User: How does a small helical binder grip a site made largely of loops, where aromatic and aliphatic side chains lie among charges and exposed backbone? The target is a DUF1877 domain-containing protein from Actinomycetes, and the minibinder has 78 residues.

Target sequence: MGIRYYAYAFDSDQTEKALADPLTVIGSDPLADALGLEPGFTHGVTDFRQSLPERDFLYLDKAWQHLQRLTARRSSGAGARAAYRMFEGQVTNTDGGFTWRPWVRALPPHEVEPIARDLETISDADIEAGLGGFCSSSQSLESELAYATQFLHRARDFADAVASEGRGFAYMIG

Starting binder: GRTITPEQVRLAVLSRIRRRVFLLSREGIPVSDREAQRIFDEFIARNSDFFNQPEPVSLEEAGRILQEGDEFFRRRVQ

Predicted complex (target, then binder):
């Protein structure tokens, strides 16, 4: 089960609309988008890939939790990393490990640039340090490190593409 | 072709109900978390043979189940 992360790029002229209501730029069926399924499902999808180009859509599966912790503010009182803005969110789980009230946020183009720059500076050592306190075993740590690293790279590429085109994006954790 | 797991289809059903609940609330037709959970649980239970199978299913079969879920939800909040 689990809570998952979906993000959708939007052109700068959609910024006011997206900030007022992020759901206007988030797809109607984010999991279908992540899995390459057509909304409505009246005709089957012949290719099991995500429905949108990687520059327009980011799916982080459950890895968002690792990335959120990695970028969150430390107990030292220093501010959070700039990238925390794209992973910040709180959701209340049901007994089944999912939520009926997803977290949504739209980020205007000017906020994406510092996020993209920050993601570029996160080293493998940073990822390992951020995960070491939350894994229950060394086997689990190696597997979770590979998992988190893979999705960090996807987040970095997405944020860079969005920033380079002067776009914003909206995300949903749910 | 391609296949998808019953667990992924279960997640898709949940995601679609959640999105619809949110949209209905904005239209002035609220659906509580408890009601959404009841509808979700009923749909999963009615299709337990599908959701309990161990093997991946075709995208065609998954699409049919998701369409049935959408209709099931619509009828219950109608």
């Amino acid at each position: 089960m689990g809570i998952r992360y979906y993000a959708y790029a939007f052109d700068s002229d959609q910024t006011e609309k997206a900030l007022a209501d992020p759901l206007t730029v988030i797809g109607s069926d984010p999991l279908a988008d992540a899995l390459g399924l057509e909304p409505g499902f009246t005709h089957g999808v012949t290719d099991f890939r995500q429905s949108l180009p990687e520059r327009d859509f980011l799916y982080l599966d459950k890895a968002w939790q690792h990335l959120q912790r990695l970028t969150a503010r430390r107990s030292s009182g220093a501010g959070a990393r700039a990238a925390y803005r794209m992973f910040e969110g709180q959701v209340t789980n049901t007994d089944g490990g999912f939520t009926w009230r997803p977290w949504v946020r739209a980020l205007p183009p000017h906020e994406v640039e510092p996020i993209a720059r920050d993601l570029e500076t996160i080293s493998d050592a940073d990822i390992e340090a951020g995960l070491g306190g939350f894994c229950s075993s060394s086997q689990s740590l190696e597997s979770e490190l590979a998992y988190a690293t893979q999705f960090l790279h996807r987040a970095r590429d997405f944020a860079d593409a969005v920033a380079s085109e002067g776009r914003g994006f909206a995300y949903m954790i749910g | 072709g391609r296949t998808i797991t019953p667990e992924q289809v279960r997640l898709a059903v949940l995601s679609r109900i959640r999105r619809r609940v949110f949209l209905l609330s904005r239209e002035g037709i609220p659906v509580s978390d408890r009601e959404a959970q009841r509808i979700f649980d009923e749909f999963i239970a009615r299709n337990s043979d599908f959701f309990n199978q161990p093997e991946p299913v075709s995208l065609e079969e998954a699409g049919r189940i998701l369409q049935e879920g959408d209709e099931f939800f619509r009828r219950r909040v109608q």

Model: It has to cover the greasy surfaces while finding partners for any polar groups it takes away from water. Every structure and outcome here is computed, and none is measured. Each variant is compared with the baseline, the best design so far.

User: What does Ala12Leu do in the binder's first helix?

Model: It outperforms the start by a wide margin in silico and becomes the baseline. Alanine only grazes target Leu31, whereas leucine rests against both Leu31 and Ala32. The longer side chain probably fills space beside this hydrophobic target helix.

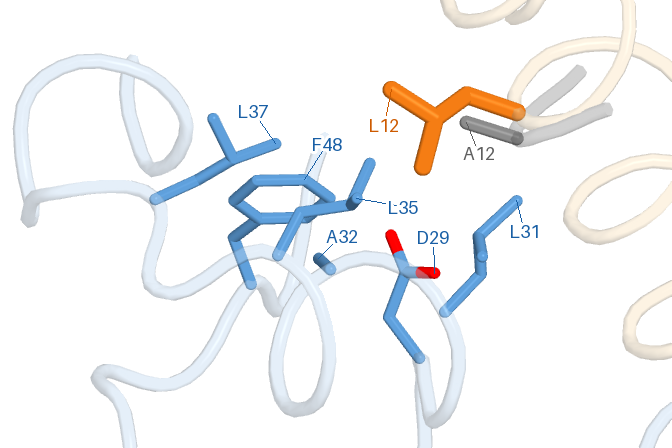
Ala12Leu near target Leu31, Ala32 and Leu35, with the old side chain gray, the new one orange and target residues blue. In every panel, a dashed line is a polar contact in that particular model; the text counts only contacts that most of the models share.

User: And Asp70Phe, in the third helix?

Model: The mutation is predicted to be harmless but no improvement, so the baseline stays. Neither side chain keeps a contact with the target, which suggests that the added ring has nothing to cover.

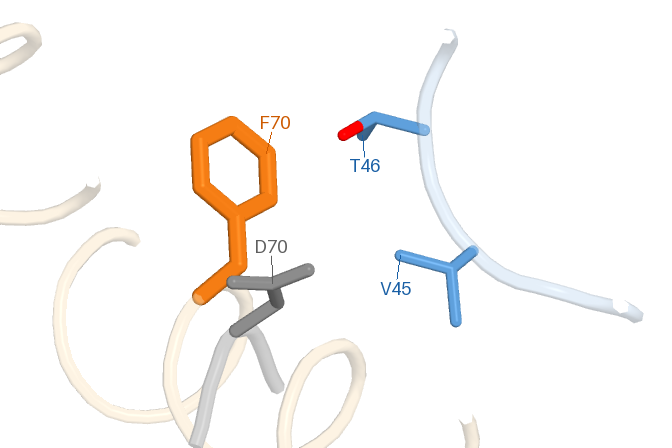
Asp70Phe with target Val45 and Thr46.

User: What about Leu12Tyr with Gln37Leu, in the second helix?

Model: This variant underperforms badly in silico and is dropped. The baseline's Leu12 lies against target Leu31 and Ala32, and its Gln37 hydrogen-bonds to target Trp100. The variant cannot be placed reliably, so crowding by tyrosine and loss of that bond are only possible explanations.

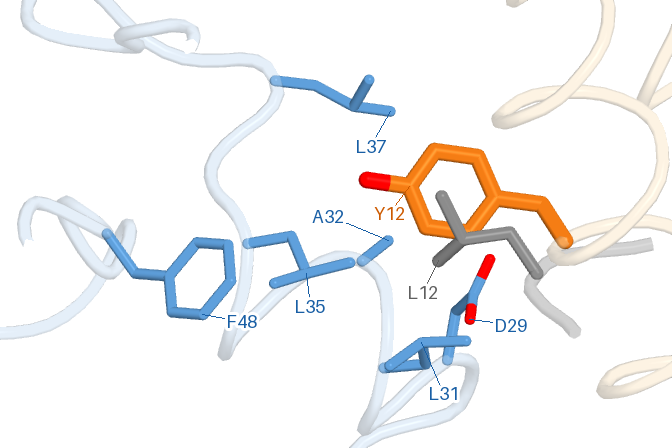
Leu12Tyr with target Leu31, Ala32 and Leu35.

User: How do Leu11Asp and Leu14Ile fare in the first helix?

Model: Together they are predicted to be helpful, and both enter the baseline. Binder position 11 trades packing against target Met1 for a salt bridge with target Arg4. Ile14 keeps leucine's contacts with target Met1, Phe98 and Trp100. The new charge pair is chemically favorable, but this comparison cannot separate the mutations.

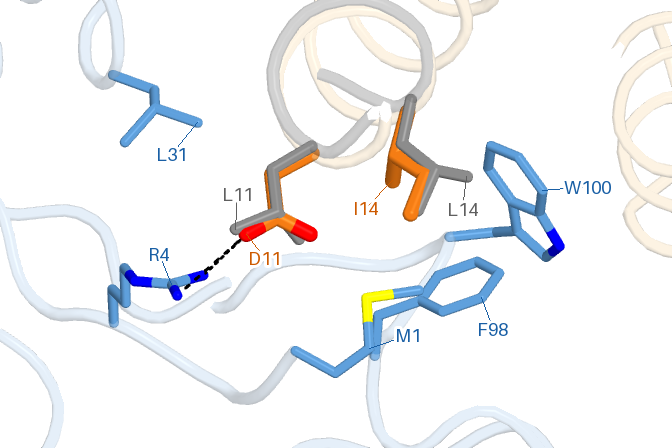
Leu11Asp and Leu14Ile with target Met1, Arg4, Phe98 and Trp100.

User: What happens with Ile14Trp and Ile17Met, a helical turn apart?

Model: The pair is predicted to be very harmful, so both isoleucines stay. Binder Trp14 still touches target Met1 and Trp100 but loses Phe98, while binder Met17 gives up isoleucine's contact with Trp100. Nearby, binder Arg18 loses its hydrogen bond to the target's Thr99 backbone. The new shapes may fit poorly against this aromatic loop.

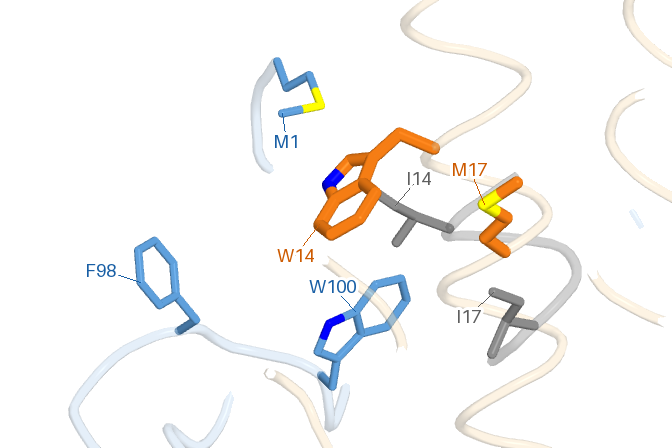
Ile14Trp and Ile17Met with target Met1, Phe98 and Trp100.

User: And Asp33Arg in the second helix, with Leu59Phe in the third?

Model: In silico, the variant greatly underperforms the baseline and is set aside. Binder Asp33 lies against target Trp100 and forms a salt bridge with target Arg101. Arginine keeps neither contact, plausibly because like charges repel. Binder position 59 also retains target Leu37 but loses Phe41, so either mutation could contribute.

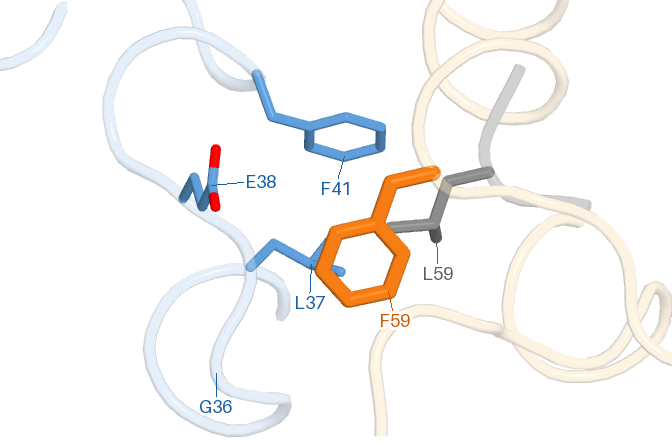
Leu59Phe with target Leu37 and Phe41.

User: What about Leu12His with Arg19Ile, both in the first helix?

Model: They are predicted to be strongly harmful, and neither is kept. Histidine retains target Leu31 and Ala32 and exchanges Leu35 for Phe41, but puts a polar ring in a greasy patch. Binder position 19 moves from target Ser28 to Pro30 and Met172, and its side chain can no longer donate hydrogen bonds. Both residues still make contacts, though perhaps with unsuitable chemistry.

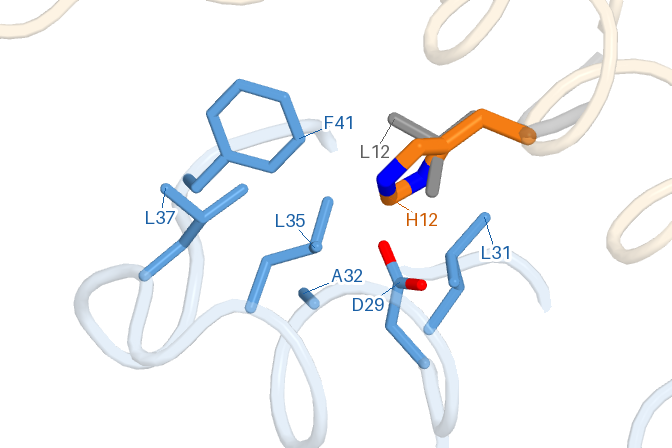
Leu12His with target Leu31, Ala32, Leu35 and Phe41.

User: Does Ile14Val alone change anything?

Model: It performs about level with the baseline in silico, and isoleucine stays. Valine reaches the same target residues, Met1, Phe98 and Trp100, so the extra carbon seems dispensable.

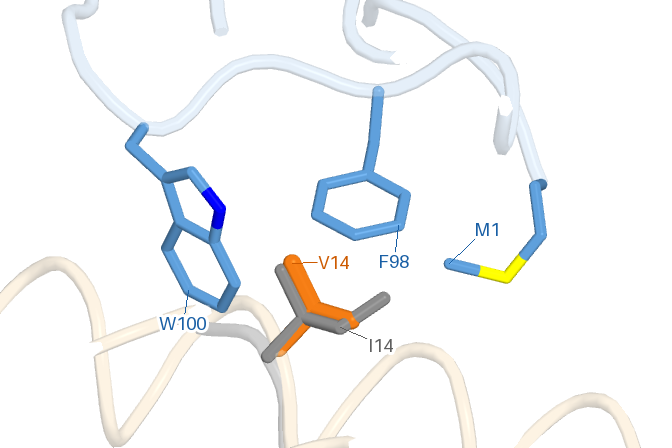
Ile14Val with target Met1, Phe98 and Trp100.

User: How about Ser15Tyr and Arg19Thr, along the same helix?

Model: That combination underperforms severely in silico and is discarded. In the baseline, Ser15 just brushes target Asp29, Pro30 and Leu31, and Arg19 leans on target Ser28. Tyrosine may be too large and threonine too short, but the variant has no dependable modelled pose to support either idea.

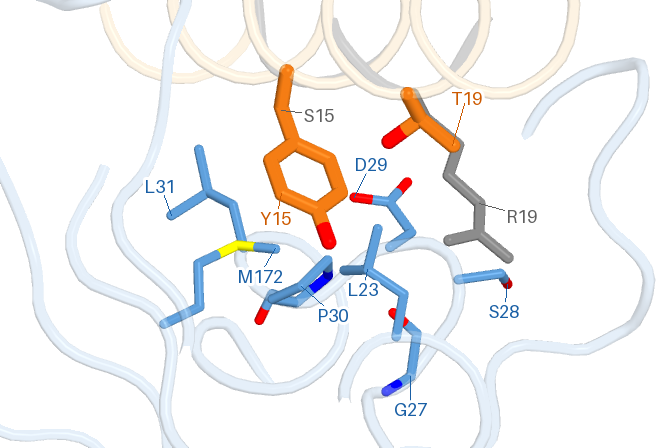
Ser15Tyr and Arg19Thr laid onto the earlier design's pose, with target Ser28, Asp29, Pro30 and Leu31.

User: What does Leu66Pro do in the third helix?

Model: It is predicted to be harmful, so leucine remains. Leucine sits against target Phe41, and proline loses that contact. Proline also lacks the backbone hydrogen that helical bonding needs, so it may disturb the helix.

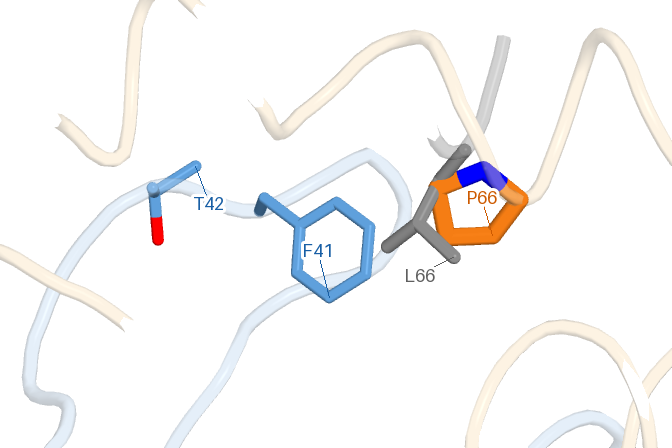
Leu66Pro with target Phe41 and Thr42.

User: And Arg2Lys with Ile4Asn, in the binder's opening loop?

Model: The variant underperforms by a large margin in silico and is not retained. Binder Arg2 hydrogen-bonds to the backbone of target Leu35 and Gly36, while Ile4 skims target Leu35 and Leu37. Neither replacement holds a contact. The pose shifts, and binder Asp33 loses its salt bridge with target Arg101, suggesting that this loop helps seat the binder.

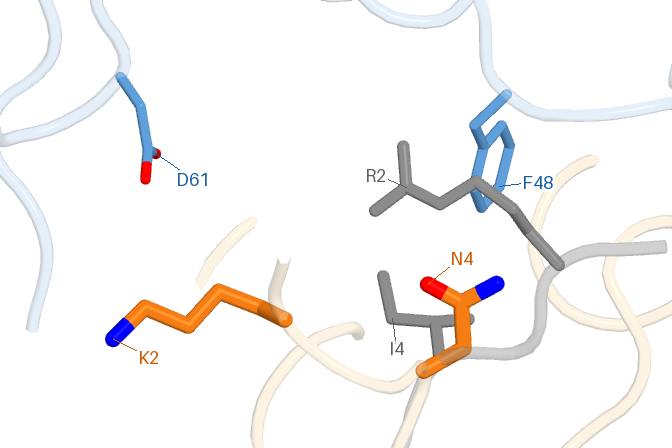
Arg2Lys and Ile4Asn with target Phe48 and Asp61, the old binder laid onto the new pose.

User: What comes of Ile14Gln with Arg18Thr in the first helix?

Model: This variant outperforms the baseline in silico and replaces it. Glutamine keeps the contacts with target Met1, Phe98 and Trp100. Threonine gives up target Gly174 but preserves the hydrogen bond to the Thr99 backbone and the packing against Trp100 and Pro102. Elsewhere, binder Ile4 and Ser15 settle against target Phe48 and Leu31 respectively, and binder Arg19 bonds to the target's Ser28 backbone. The whole binder may sit more snugly.

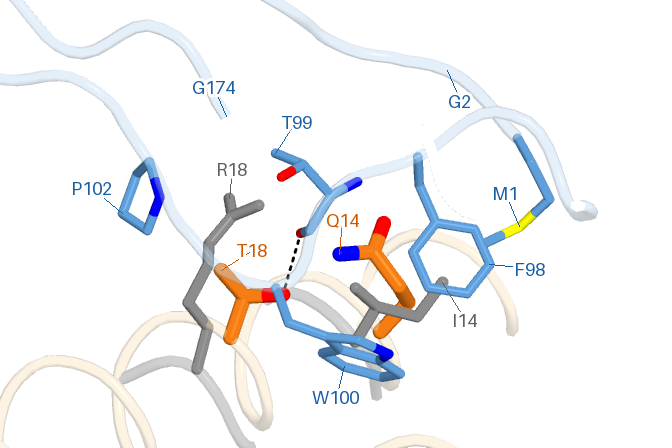
Ile14Gln and Arg18Thr with target Met1, Phe98, Thr99, Trp100 and Pro102.

User: What if Thr18Arg restores the arginine while Gln14 stays?

Model: The reversal is predicted to be harmful, so threonine is kept and earns credit of its own here. Arginine adds contacts with target Phe98 and Gly174, yet binder Arg10 loses target Met1, and binder Arg19 and Val31 lose their hydrogen bonds to target Ser28 and Arg101. The long side chain seems to gain locally at the expense of the wider fit.

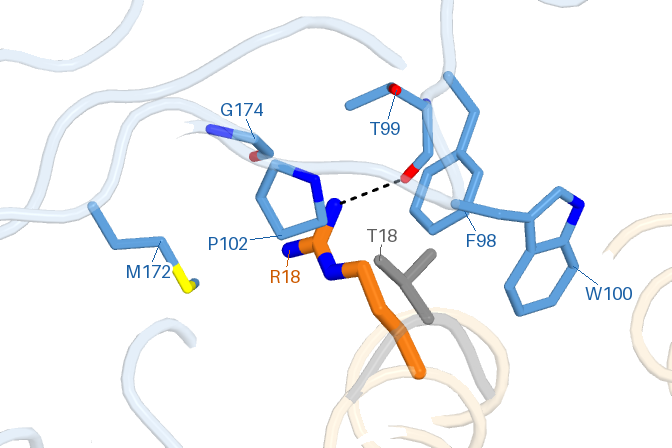
Thr18Arg with target Phe98, Thr99, Trp100, Pro102 and Gly174.

User: How does Phe40Ile fare in the second helix?

Model: It underperforms in silico, and phenylalanine stays. The ring spans target Phe98 and Trp100, whereas isoleucine reaches only Trp100. Binder Gln14 and Ile17 also lose that tryptophan, although binder Val21 gains it. The ring probably helps organize the packing around this loop.

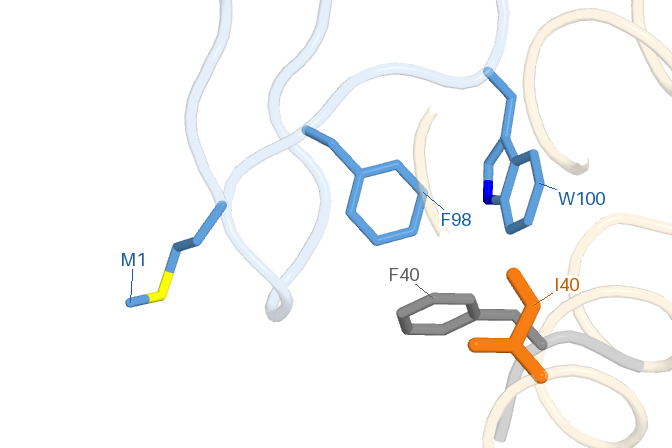
Phe40Ile with target Met1, Phe98 and Trp100.

User: And Asp11Val with Val31Tyr, in the loop after the first helix?

Model: These mutations are predicted to be very harmful together and are left out. Binder Asp11 pairs with target Arg4 and hydrogen-bonds to the backbone of target Met1, which a valine side chain cannot do. Binder Val31 bonds to target Arg101 through its own backbone, so tyrosine's effect is less clear. With no trustworthy placement for the variant, the cause remains open.

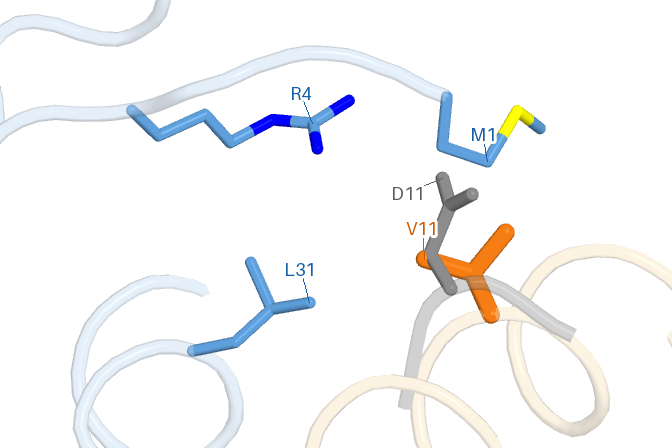
Asp11Val with target Met1, Arg4 and Leu31.

User: What does Arg2Phe do in the opening loop?

Model: It is predicted to be harmless, with no clear gain, so arginine stays. In this baseline Arg2 lies against target Val45 and Thr46, and phenylalanine does likewise, although binder Ile4 loses target Phe48. A positive charge appears unnecessary here.

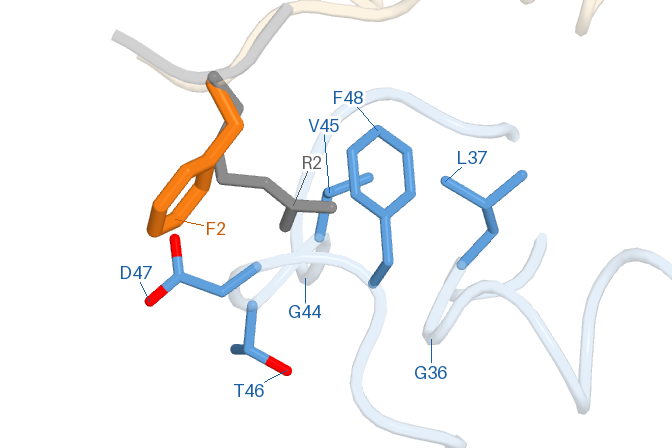
Arg2Phe with target Val45, Thr46 and Phe48.

User: Which design comes out best overall?

Model: The one carrying Leu11Asp, Ala12Leu, Leu14Gln and Arg18Thr relative to the start. It far outperforms the start in silico, and its interface is predicted with confidence.

Final binder: GRTITPEQVRDLVQSRITRRVFLLSREGIPVSDREAQRIFDEFIARNSDFFNQPEPVSLEEAGRILQEGDEFFRRRVQ

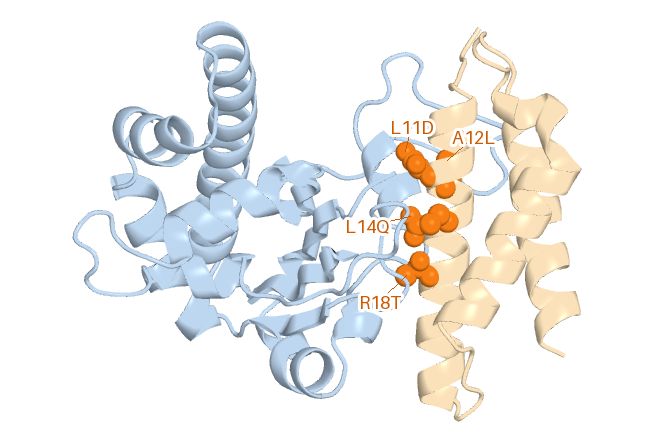
The final complex, with the target pale blue, the binder pale orange and side chains that differ from the start as orange spheres.

User: What does this target want from a binder?

Model: The predictions favor a first helix with leucine at 12 against target Leu31, Ala32 and Leu35, and compact threonine at 18 beside target Thr99 and Trp100. They also favor aspartate at 11 facing target Arg4, though that evidence comes from paired mutations. Binder position 14 accommodates medium-sized side chains such as isoleucine, valine or glutamine.

Around that helix, the favored design covers target Phe98 and Trp100 with an aromatic ring at 40, and target Phe41 with leucine at 66. Less directly, the predictions support keeping binder Ile17 and Gln37 on target Trp100, Arg19 by target Ser28, Asp33 opposite target Arg101, and an opening loop that stays in contact. They disfavor proline at 66, arginine at 18 and isoleucine at 40 and, on paired evidence only, polar rings at 12, bulky aromatics at 14 or 15, and a positive charge at 33.